The binder covers a patch of proteinase inhibitor I13, from flowering plants (Mesangiospermae), that runs from a glutamate-bearing helix across neighbouring strands to loops of mixed charged and hydrophobic character. Every structure and binding outcome described here comes from computation, not measurement.

Target: MFFNKQARMSTDCQGKSSWPELVGARGEAAATRIEEENPRVDAIVVVEGRDSVITDFRCDRVWVWVNSNGVVVRRPFIG

Starting antibody Fv: VH: QVQLVQSGAEVKKPGASVKVSCKAFGYTFTKHKIHWVRQAPGQGLEWVGWIKPRLGYTNYAQKFQGRVTMTRDTSISTAYMELSRLRSDDTAVYYCARDHRIPSSLDIWGQGTMVTVSS VL: DIQMTQSPSSVSASVGDRVTIACRASESVSTNLNWYQQRPGKAPQLLIYAAFLLQSGVPSRFSGSGSGTDFTLTINSLQPEDFATYYCQQDNNYTYTFGGGTKLEIK

The predicted pose of the binder on its target:
């Protein structure tokens, strides 16, 4: 599942596409900020080690990976 | 039990507006987009648009830009669709549907609201 | 917008038959393709999402396949309750487009 998702993202996806500045933020606050900065995406909080996600690519989705304390642990990006 | 319950049938004259409601039960309303889809008598399904209840953002099909407004009231878990400047070809059943979002699909549908536009 | 073309527009078949319904997208939608069943007088119901995943409660005689632009819905061993209209729907790239529908009539 490691083919070039970002190449497809850059051709089809609109607006801001990554939020590295949100690592360390609270997950729900990060999701809100992401949707404020790109209203076209759904920012979905998922818990590392608990949740699994489908590995498809979507221009309208950002996975917000948090630890068990609800703190963002991966750089959020469109995919 | 997860469900969407819509307001009752409406009869309108051309030029009027209609506002259809869609109340959500059994899930966290703010975590899922609500789509509106219509179906004219004997015809197929036509996407009207969606609203994101958390922040109120919307996205409308180009055909409805300027005539449709989607809103929500998160305190009562209810989405609304208002269609203005009605004409006879707006006669249709209007459905609301929840976007599951993981992955995206319209997994729960309201029962539909018949809107009849006649002179 | 992405256009979705369904074929055939209608089909008649007998109980027990295998029926295949096609859906073609005007440009690639990857696997972002859903199938819905609408029985007469009822709201649509989700059958298949992500091109091939069955929704909970859907009988295993239903299956979906395809990716990119060409998709199929297959009903193995058709049952009387499968009399309905079937719609494909893409949800790629910010808009949502339904196919024109395929009406399945049971002989």
């Amino acid at each position: 599942m490691f083919f070039n998702k970002q190449a497809r993202m850059s051709t089809d996806c609109q607006g801001k596409s990554s939020w590295p500045e949100l690592v360390g933020a609270r997950g729900e606050a990060a999701a809100t900020r992401i949707e404020e900065e790109n209203p076209r995406v759904d920012a979905i909080v998922v818990v590392e080690g608990r949740d699994s996600v489908i590995t498809d690519f979507r221009c309208d989705r950002v996975w917000v990976w948090v630890n068990s304390n609800g703190v963002v642990v991966r750089r959020p990006f469109i995919g | 039990q997860v469900q969407l319950v819509q307001s009752g049938a409406e009869v309108k004259k051309p030029g009027a507006s209609v506002k259809v409601s869609c109340k959500a039960f059994g899930y966290t309303f703010t975590k899922h987009k609500i789509h509106w889809v219509r179906q004219a008598p004997g015809q197929g399904l036509e996407w009207v648009g969606w609203i994101k209840p958390r922040l109120g953002y919307t996205n409308y099909a180009q055909k409805f830009q300027g005539r449709v407004t989607m809103t929500r009231d998160t305190s009562i878990s209810t989405a609304y669709m208002e269609l203005s400047r009605l004409r006879s070809d707006d006669t249709a059943v209007y459905y609301c549907a929840r976007d599951h979002r993981i992955p995206s699909s319209l997994d729960i549908w309201g029962q539909g609201t018949m809107v009849t536009v006649s002179s | 917008d992405i256009q979705m073309t369904q074929s055939p527009s209608s089909v008649s078949a007998s109980v027990g038959d295998r029926v295949t319904i096609a859906c073609r997208a005007s440009e690639s939608v990857s696997t972002n393709l859903n199938w819905y069943q609408q029985r007469p007088g009822k709201a649509p119901q989700l059958l298949i999402y992500a091109a091939f995943l069955l929704q909970s409660g859907v009988p295993s005689r239903f299956s979906g396949s395809g990716s990119g632009t060409d998709f199929t819905l297959t009903i193995n061993s058709l049952q009387p309750e499968d009399f309905a209209t079937y719609y494909c729907q893409q949800d790629n790239n910010y808009t949502y487009t339904f196919g024109g529908g395929t009406k399945l009539e049971i002989k």

Binder residues carry H: (heavy chain) or L: (light chain), and unprefixed residues belong to the target. Numbering is sequential along each chain. Each candidate is made from and compared with the incumbent, the best design so far.

What happens with H:Tyr57→Phe + H:Arg101→Ser?

Prediction: The candidate comes out behind. In CDR-H2, phenylalanine keeps tyrosine's contact with Pro39 but loses Glu36. In CDR-H3, the short serine only grazes Ile44, where arginine rests. Neither mutation can be blamed separately.

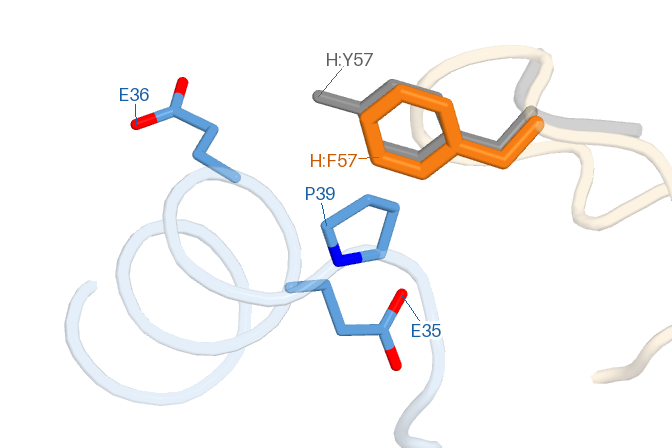
H:Tyr57→Phe beside Glu35, Glu36 and Pro39, with the old side chain gray, the new one orange and target residues blue. The close-ups each come from a single predicted structure, whose polar contacts are dashed; the description keeps to bonds found in a majority of the models.

How does H:Pro103→Thr + H:Ser104→Ala fare in CDR-H3?

Prediction: It comes out ahead and becomes the incumbent. Proline's packing against Ile54 gives way to threonine's faint contact with Ile54 and Arg58, while alanine, like serine, just brushes Arg58. Nearby, H:Ile102 moves from Ile44 to Ile54. Removing the rigid proline may let the loop resettle, but the contacts offer no clear explanation.

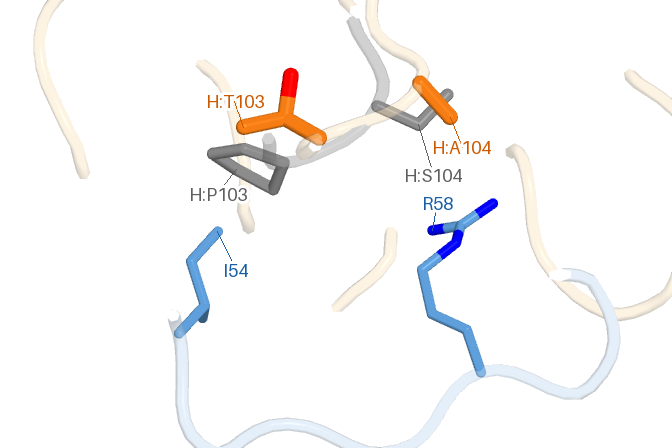
H:Pro103→Thr + H:Ser104→Ala near Ile54 and Arg58.

What does H:Leu106→Phe do further along that loop?

Prediction: The two designs come out level, so the incumbent stays. Neither side chain touches the target consistently, although H:Tyr57 picks up contact with Glu36.

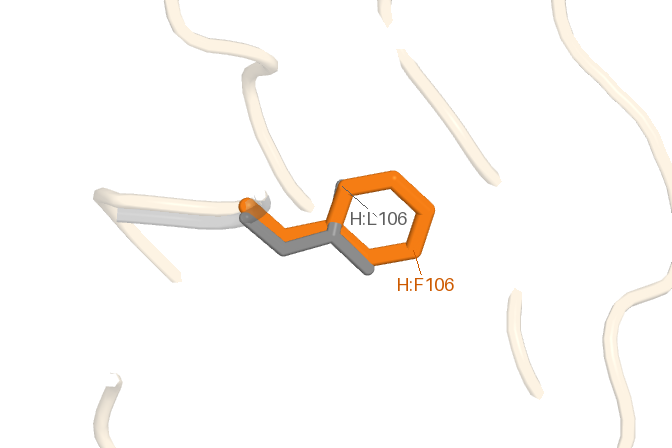
H:Leu106→Phe, with no target residue close enough to draw.

What about H:Ile102→Thr + L:Asn93→Asp?

Prediction: This pair also draws level. Threonine keeps isoleucine's contact with Trp63, exchanges Ile54 for Ile44 and hydrogen-bonds to Arg61 through its own backbone. In CDR-L3, aspartate loses asparagine's marginal contacts with Asp12 and Cys59.

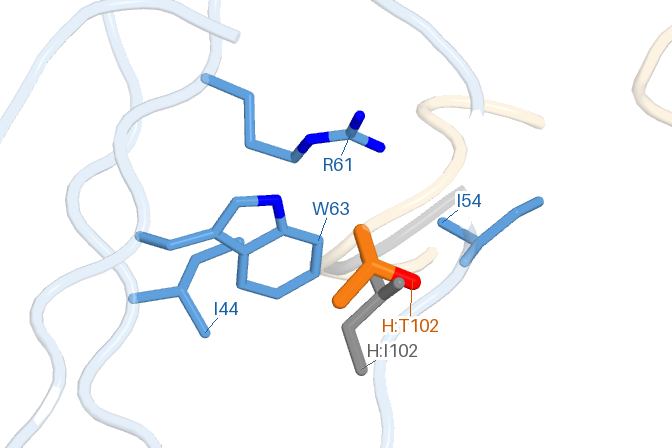
H:Ile102→Thr among Ile44, Ile54, Arg61 and Trp63.

How does H:Ile102→Val compare?

Prediction: It ties with the incumbent. Valine makes the same exchanges as threonine, and the H:Thr103 backbone gains a hydrogen bond to Arg58. These beta-branched side chains appear roughly interchangeable here.

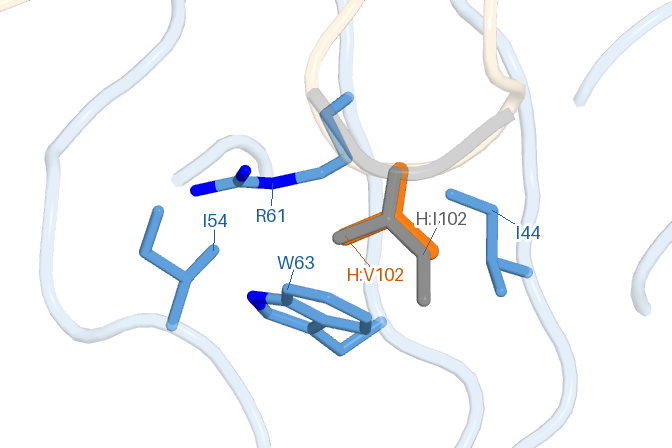
H:Ile102→Val among Ile44, Ile54, Arg61 and Trp63.

What follows from H:Lys52→Trp + H:Tyr57→Lys in CDR-H2?

Prediction: This candidate falls behind. H:Lys52 forms salt bridges with Glu35 and Asp42 and hydrogen-bonds to the backbone of Pro39 and Val41. Tryptophan instead lies against Glu35 and Ile44, hydrogen-bonding to the former, and the pose shifts. H:Lys57 trades tyrosine's Pro39 packing for the backbone bonds and the Asp42 bridge, but apparently this relocated charge does not compensate.

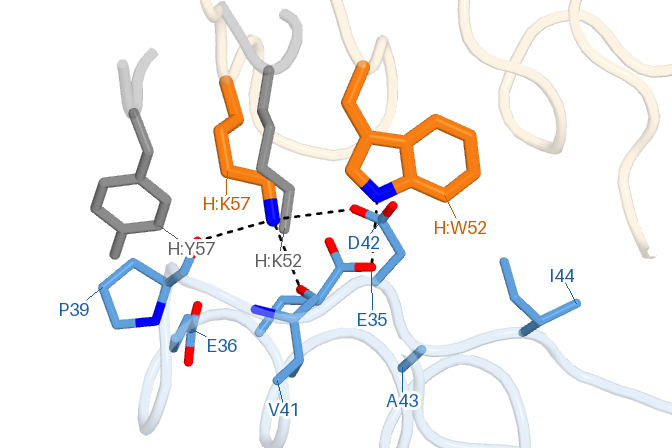
H:Lys52→Trp + H:Tyr57→Lys around Glu35, Pro39, Val41, Asp42 and Ile44.

Where does H:Arg101→His + H:Ala104→Val land?

Prediction: It comes out level. Histidine and valine turn glancing contacts with Ile44 and Arg58, respectively, into closer packing, and H:Arg54 gains a salt bridge to Glu28. Losses elsewhere, including H:Ile102's contact with Ile54, may offset these gains.

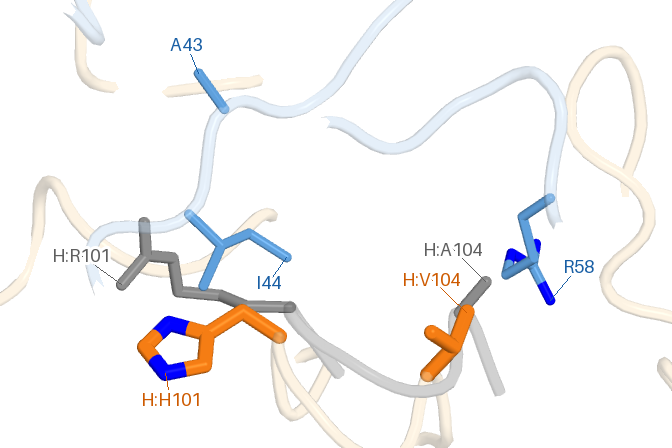
H:Arg101→His + H:Ala104→Val near Ala43, Ile44 and Arg58.

What is the effect of L:Asn32→Lys in CDR-L1?

Prediction: Lysine comes out ahead and is carried forward. Asparagine hydrogen-bonds to Arg58, whereas the longer lysine lies along Arg58 and bonds to the Phe57 backbone. Reaching that backbone probably explains the gain, which comes even though H:Lys52 loses its bridge to Asp42.

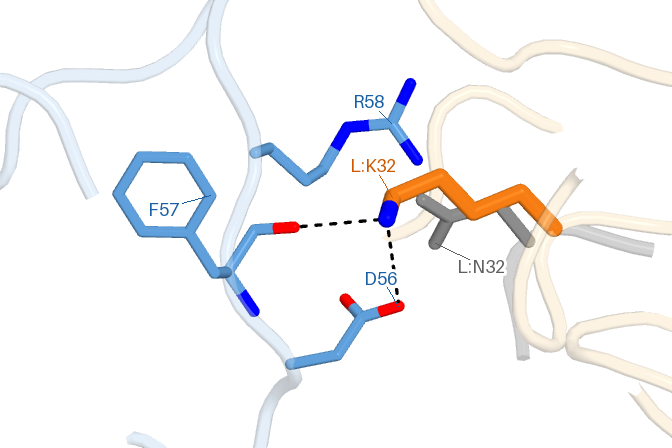
L:Asn32→Lys beside Asp56, Phe57 and Arg58.

How about H:Arg54→Lys + L:Asn93→Lys?

Prediction: Neither design leads. In CDR-H2, H:Lys54 stays against Thr32 and hydrogen-bonds to it, but loses arginine's salt bridge with Glu35. L:Lys93 turns a faint contact with Asp12 into a salt bridge, and H:Lys52 regains Asp42. The exchanges may cancel.

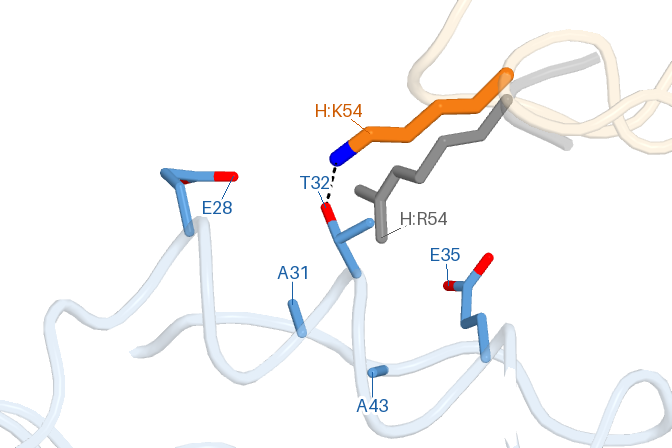
H:Arg54→Lys near Glu28, Thr32 and Glu35.

What does L:Thr31→Lys + L:Asn93→Tyr bring?

Prediction: The result is again level. Position L:31 has no lasting target contact with either side chain. L:Tyr93 leaves the fringe of Asp12 to settle against Cys59 and Asp60, while its neighbour L:Tyr94 loses Gln14 and Cys59, so contact seems mostly redistributed.

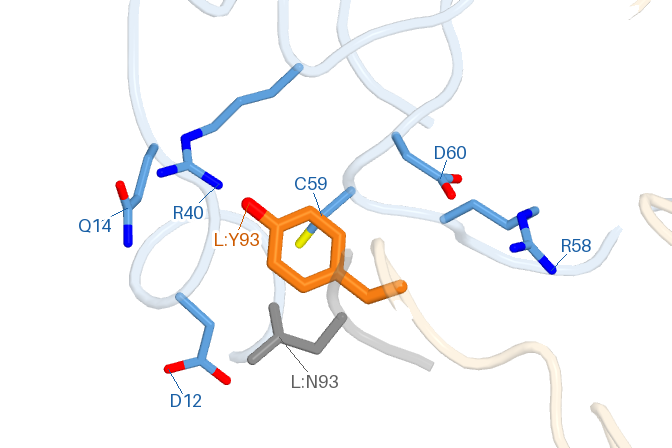
L:Asn93→Tyr near Asp12, Gln14, Cys59 and Asp60.

How does the design respond to H:Arg54→Glu + L:Asp91→Met?

Prediction: It comes out far behind, and no reliable binding arrangement emerges. In the incumbent, H:Arg54 pairs with Glu35, and L:Asp91 in CDR-L3 pairs with Arg58. Reversing one charge and removing the other plausibly breaks both salt bridges, though their separate costs are unknown.

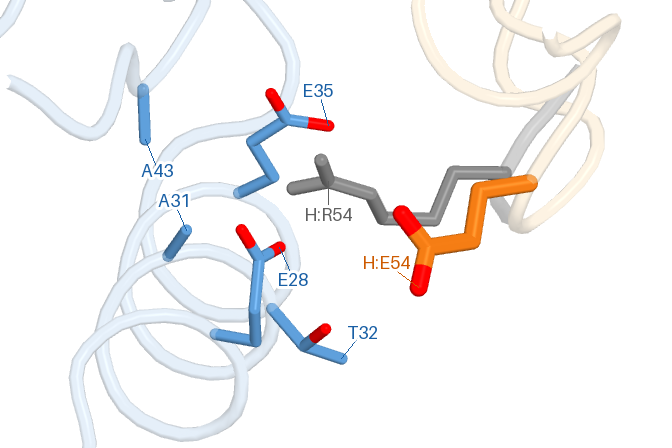
H:Arg54→Glu, laid onto the earlier design's pose, near Glu28, Thr32 and Glu35.

What happens with H:Ile102→Gln + L:Tyr94→Phe?

Prediction: The pair comes out ahead, and both mutations enter the incumbent. Glutamine keeps the Trp63 contact and the backbone bond to Arg61 that isoleucine now makes, adding hydrogen bonds to the backbone of Ser52 and Ile54. Phenylalanine, lacking the hydroxyl, retains Arg40 and Asp60 but gives up Gln14 and Cys59. The amide's new bonds are a plausible cause, but neither mutation is tested alone.

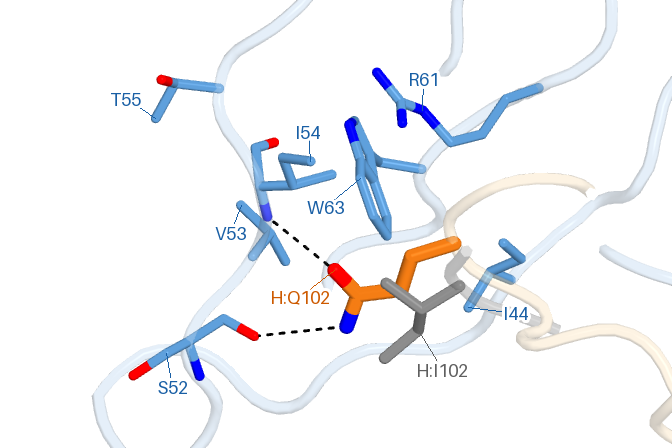
H:Ile102→Gln among Ser52, Ile54, Arg61 and Trp63.

How does H:Tyr57→Asp + L:Asp91→Glu fare?

Prediction: It comes out even. H:Asp57 keeps contact with Pro39 and loses Glu36. L:Glu91 loses the backbone hydrogen bond to Arg58 but preserves the salt bridge, suggesting that either acid can serve.

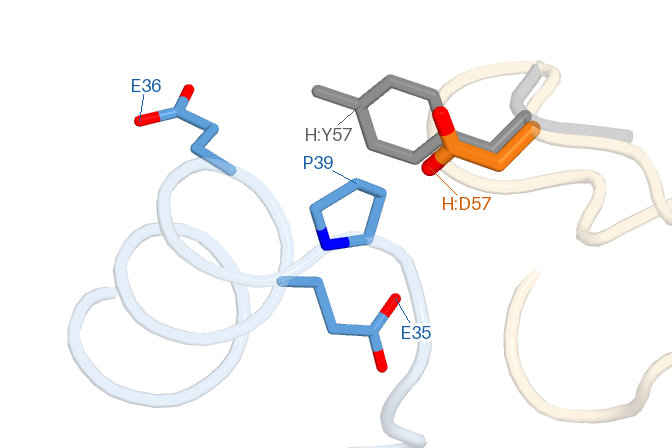
H:Tyr57→Asp beside Glu35, Glu36 and Pro39.

And H:Tyr57→Asp on its own?

Prediction: This too is level, and tyrosine stays. Again Pro39 contact survives and Glu36 contact goes, so neither the ring nor its reach to Glu36 seems essential.

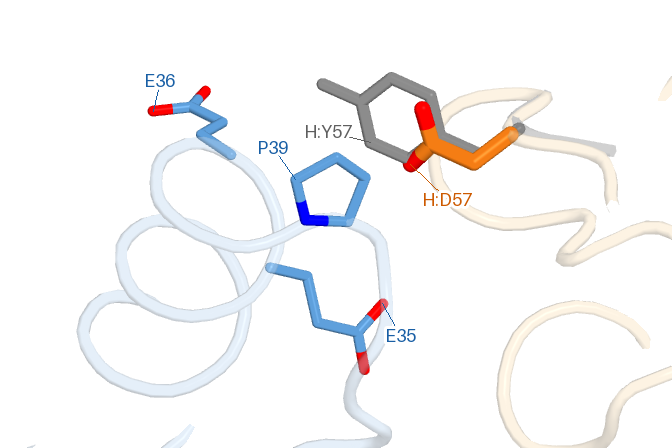
H:Tyr57→Asp with Glu35, Glu36 and Pro39.

What comes of H:Lys52→Asp + H:Tyr57→Lys?

Prediction: The candidate ends up behind. Aspartate puts a negative charge beside Glu35 and Asp42, replacing lysine's salt bridges and backbone bonds with likely repulsion. H:Lys57 swaps tyrosine's packing for a bond to the Pro39 backbone. Both replacements of H:Lys52 come with this same partner mutation, so its importance remains an inference.

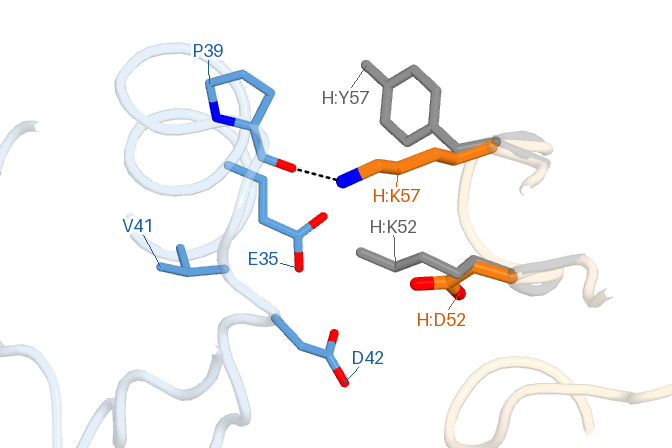
H:Lys52→Asp + H:Tyr57→Lys near Glu35, Pro39, Val41 and Asp42, with the old binder laid onto the new pose.

Where does H:Lys33→Asp + H:Gln102→Asn land?

Prediction: It comes out behind. In CDR-H1, a salt bridge to Asp42 becomes a meeting of like charges. The shorter asparagine keeps Trp63 but loses the bonds to Ser52, Ile54 and Arg61, and H:Lys52 lets go of Glu35 and Pro39. Either mutation could account for the setback.

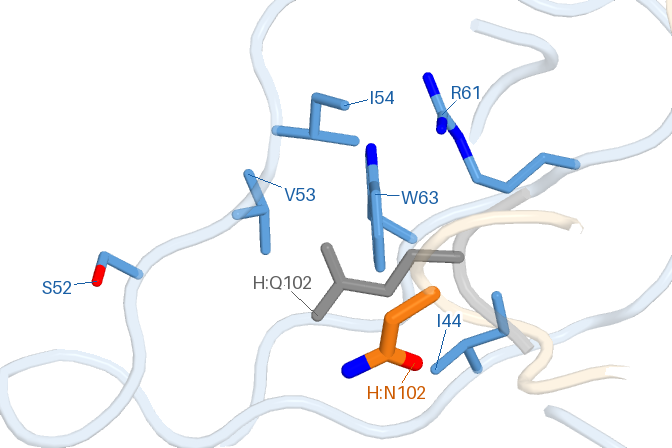
H:Gln102→Asn among Ser52, Ile54, Arg61 and Trp63.

The best design overall carries H:Ile102→Gln + H:Pro103→Thr + H:Ser104→Ala + L:Asn32→Lys + L:Tyr94→Phe. It comes out far ahead of the start in the prediction, with a confidently modelled interface.

Final design: VH: QVQLVQSGAEVKKPGASVKVSCKAFGYTFTKHKIHWVRQAPGQGLEWVGWIKPRLGYTNYAQKFQGRVTMTRDTSISTAYMELSRLRSDDTAVYYCARDHRQTASLDIWGQGTMVTVSS VL: DIQMTQSPSSVSASVGDRVTIACRASESVSTKLNWYQQRPGKAPQLLIYAAFLLQSGVPSRFSGSGSGTDFTLTINSLQPEDFATYYCQQDNNFTYTFGGGTKLEIK

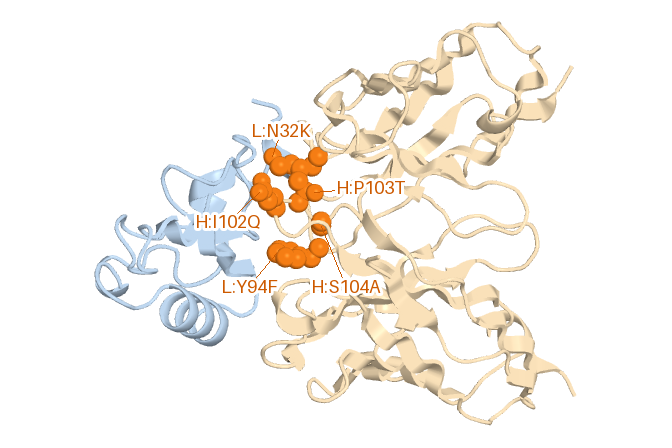
The whole final complex, with the target pale blue, the binder pale orange and side chains that differ from the start as orange spheres.

Against this target, the predictions favor complementary charges: positive side chains at H:33, H:52 and H:54 facing Glu35 and Asp42, and an acid at L:91 facing Arg58. They also favor long polar side chains that reach the target's loop backbone, namely lysine at L:32 for Phe57 and, less certainly, glutamine at H:102 for Ser52 and Ile54. That glutamine is favored together with phenylalanine at L:94, which sits against Arg40 and Asp60, and threonine at H:103 together with alanine at H:104.

Positions H:57, H:106, L:31 and L:93 tolerate some variation without predicted gain. The paired mutations argue against acids at H:33, H:52 or H:54, a bulky ring at H:52, an uncharged residue at L:91 and a shorter amide at H:102.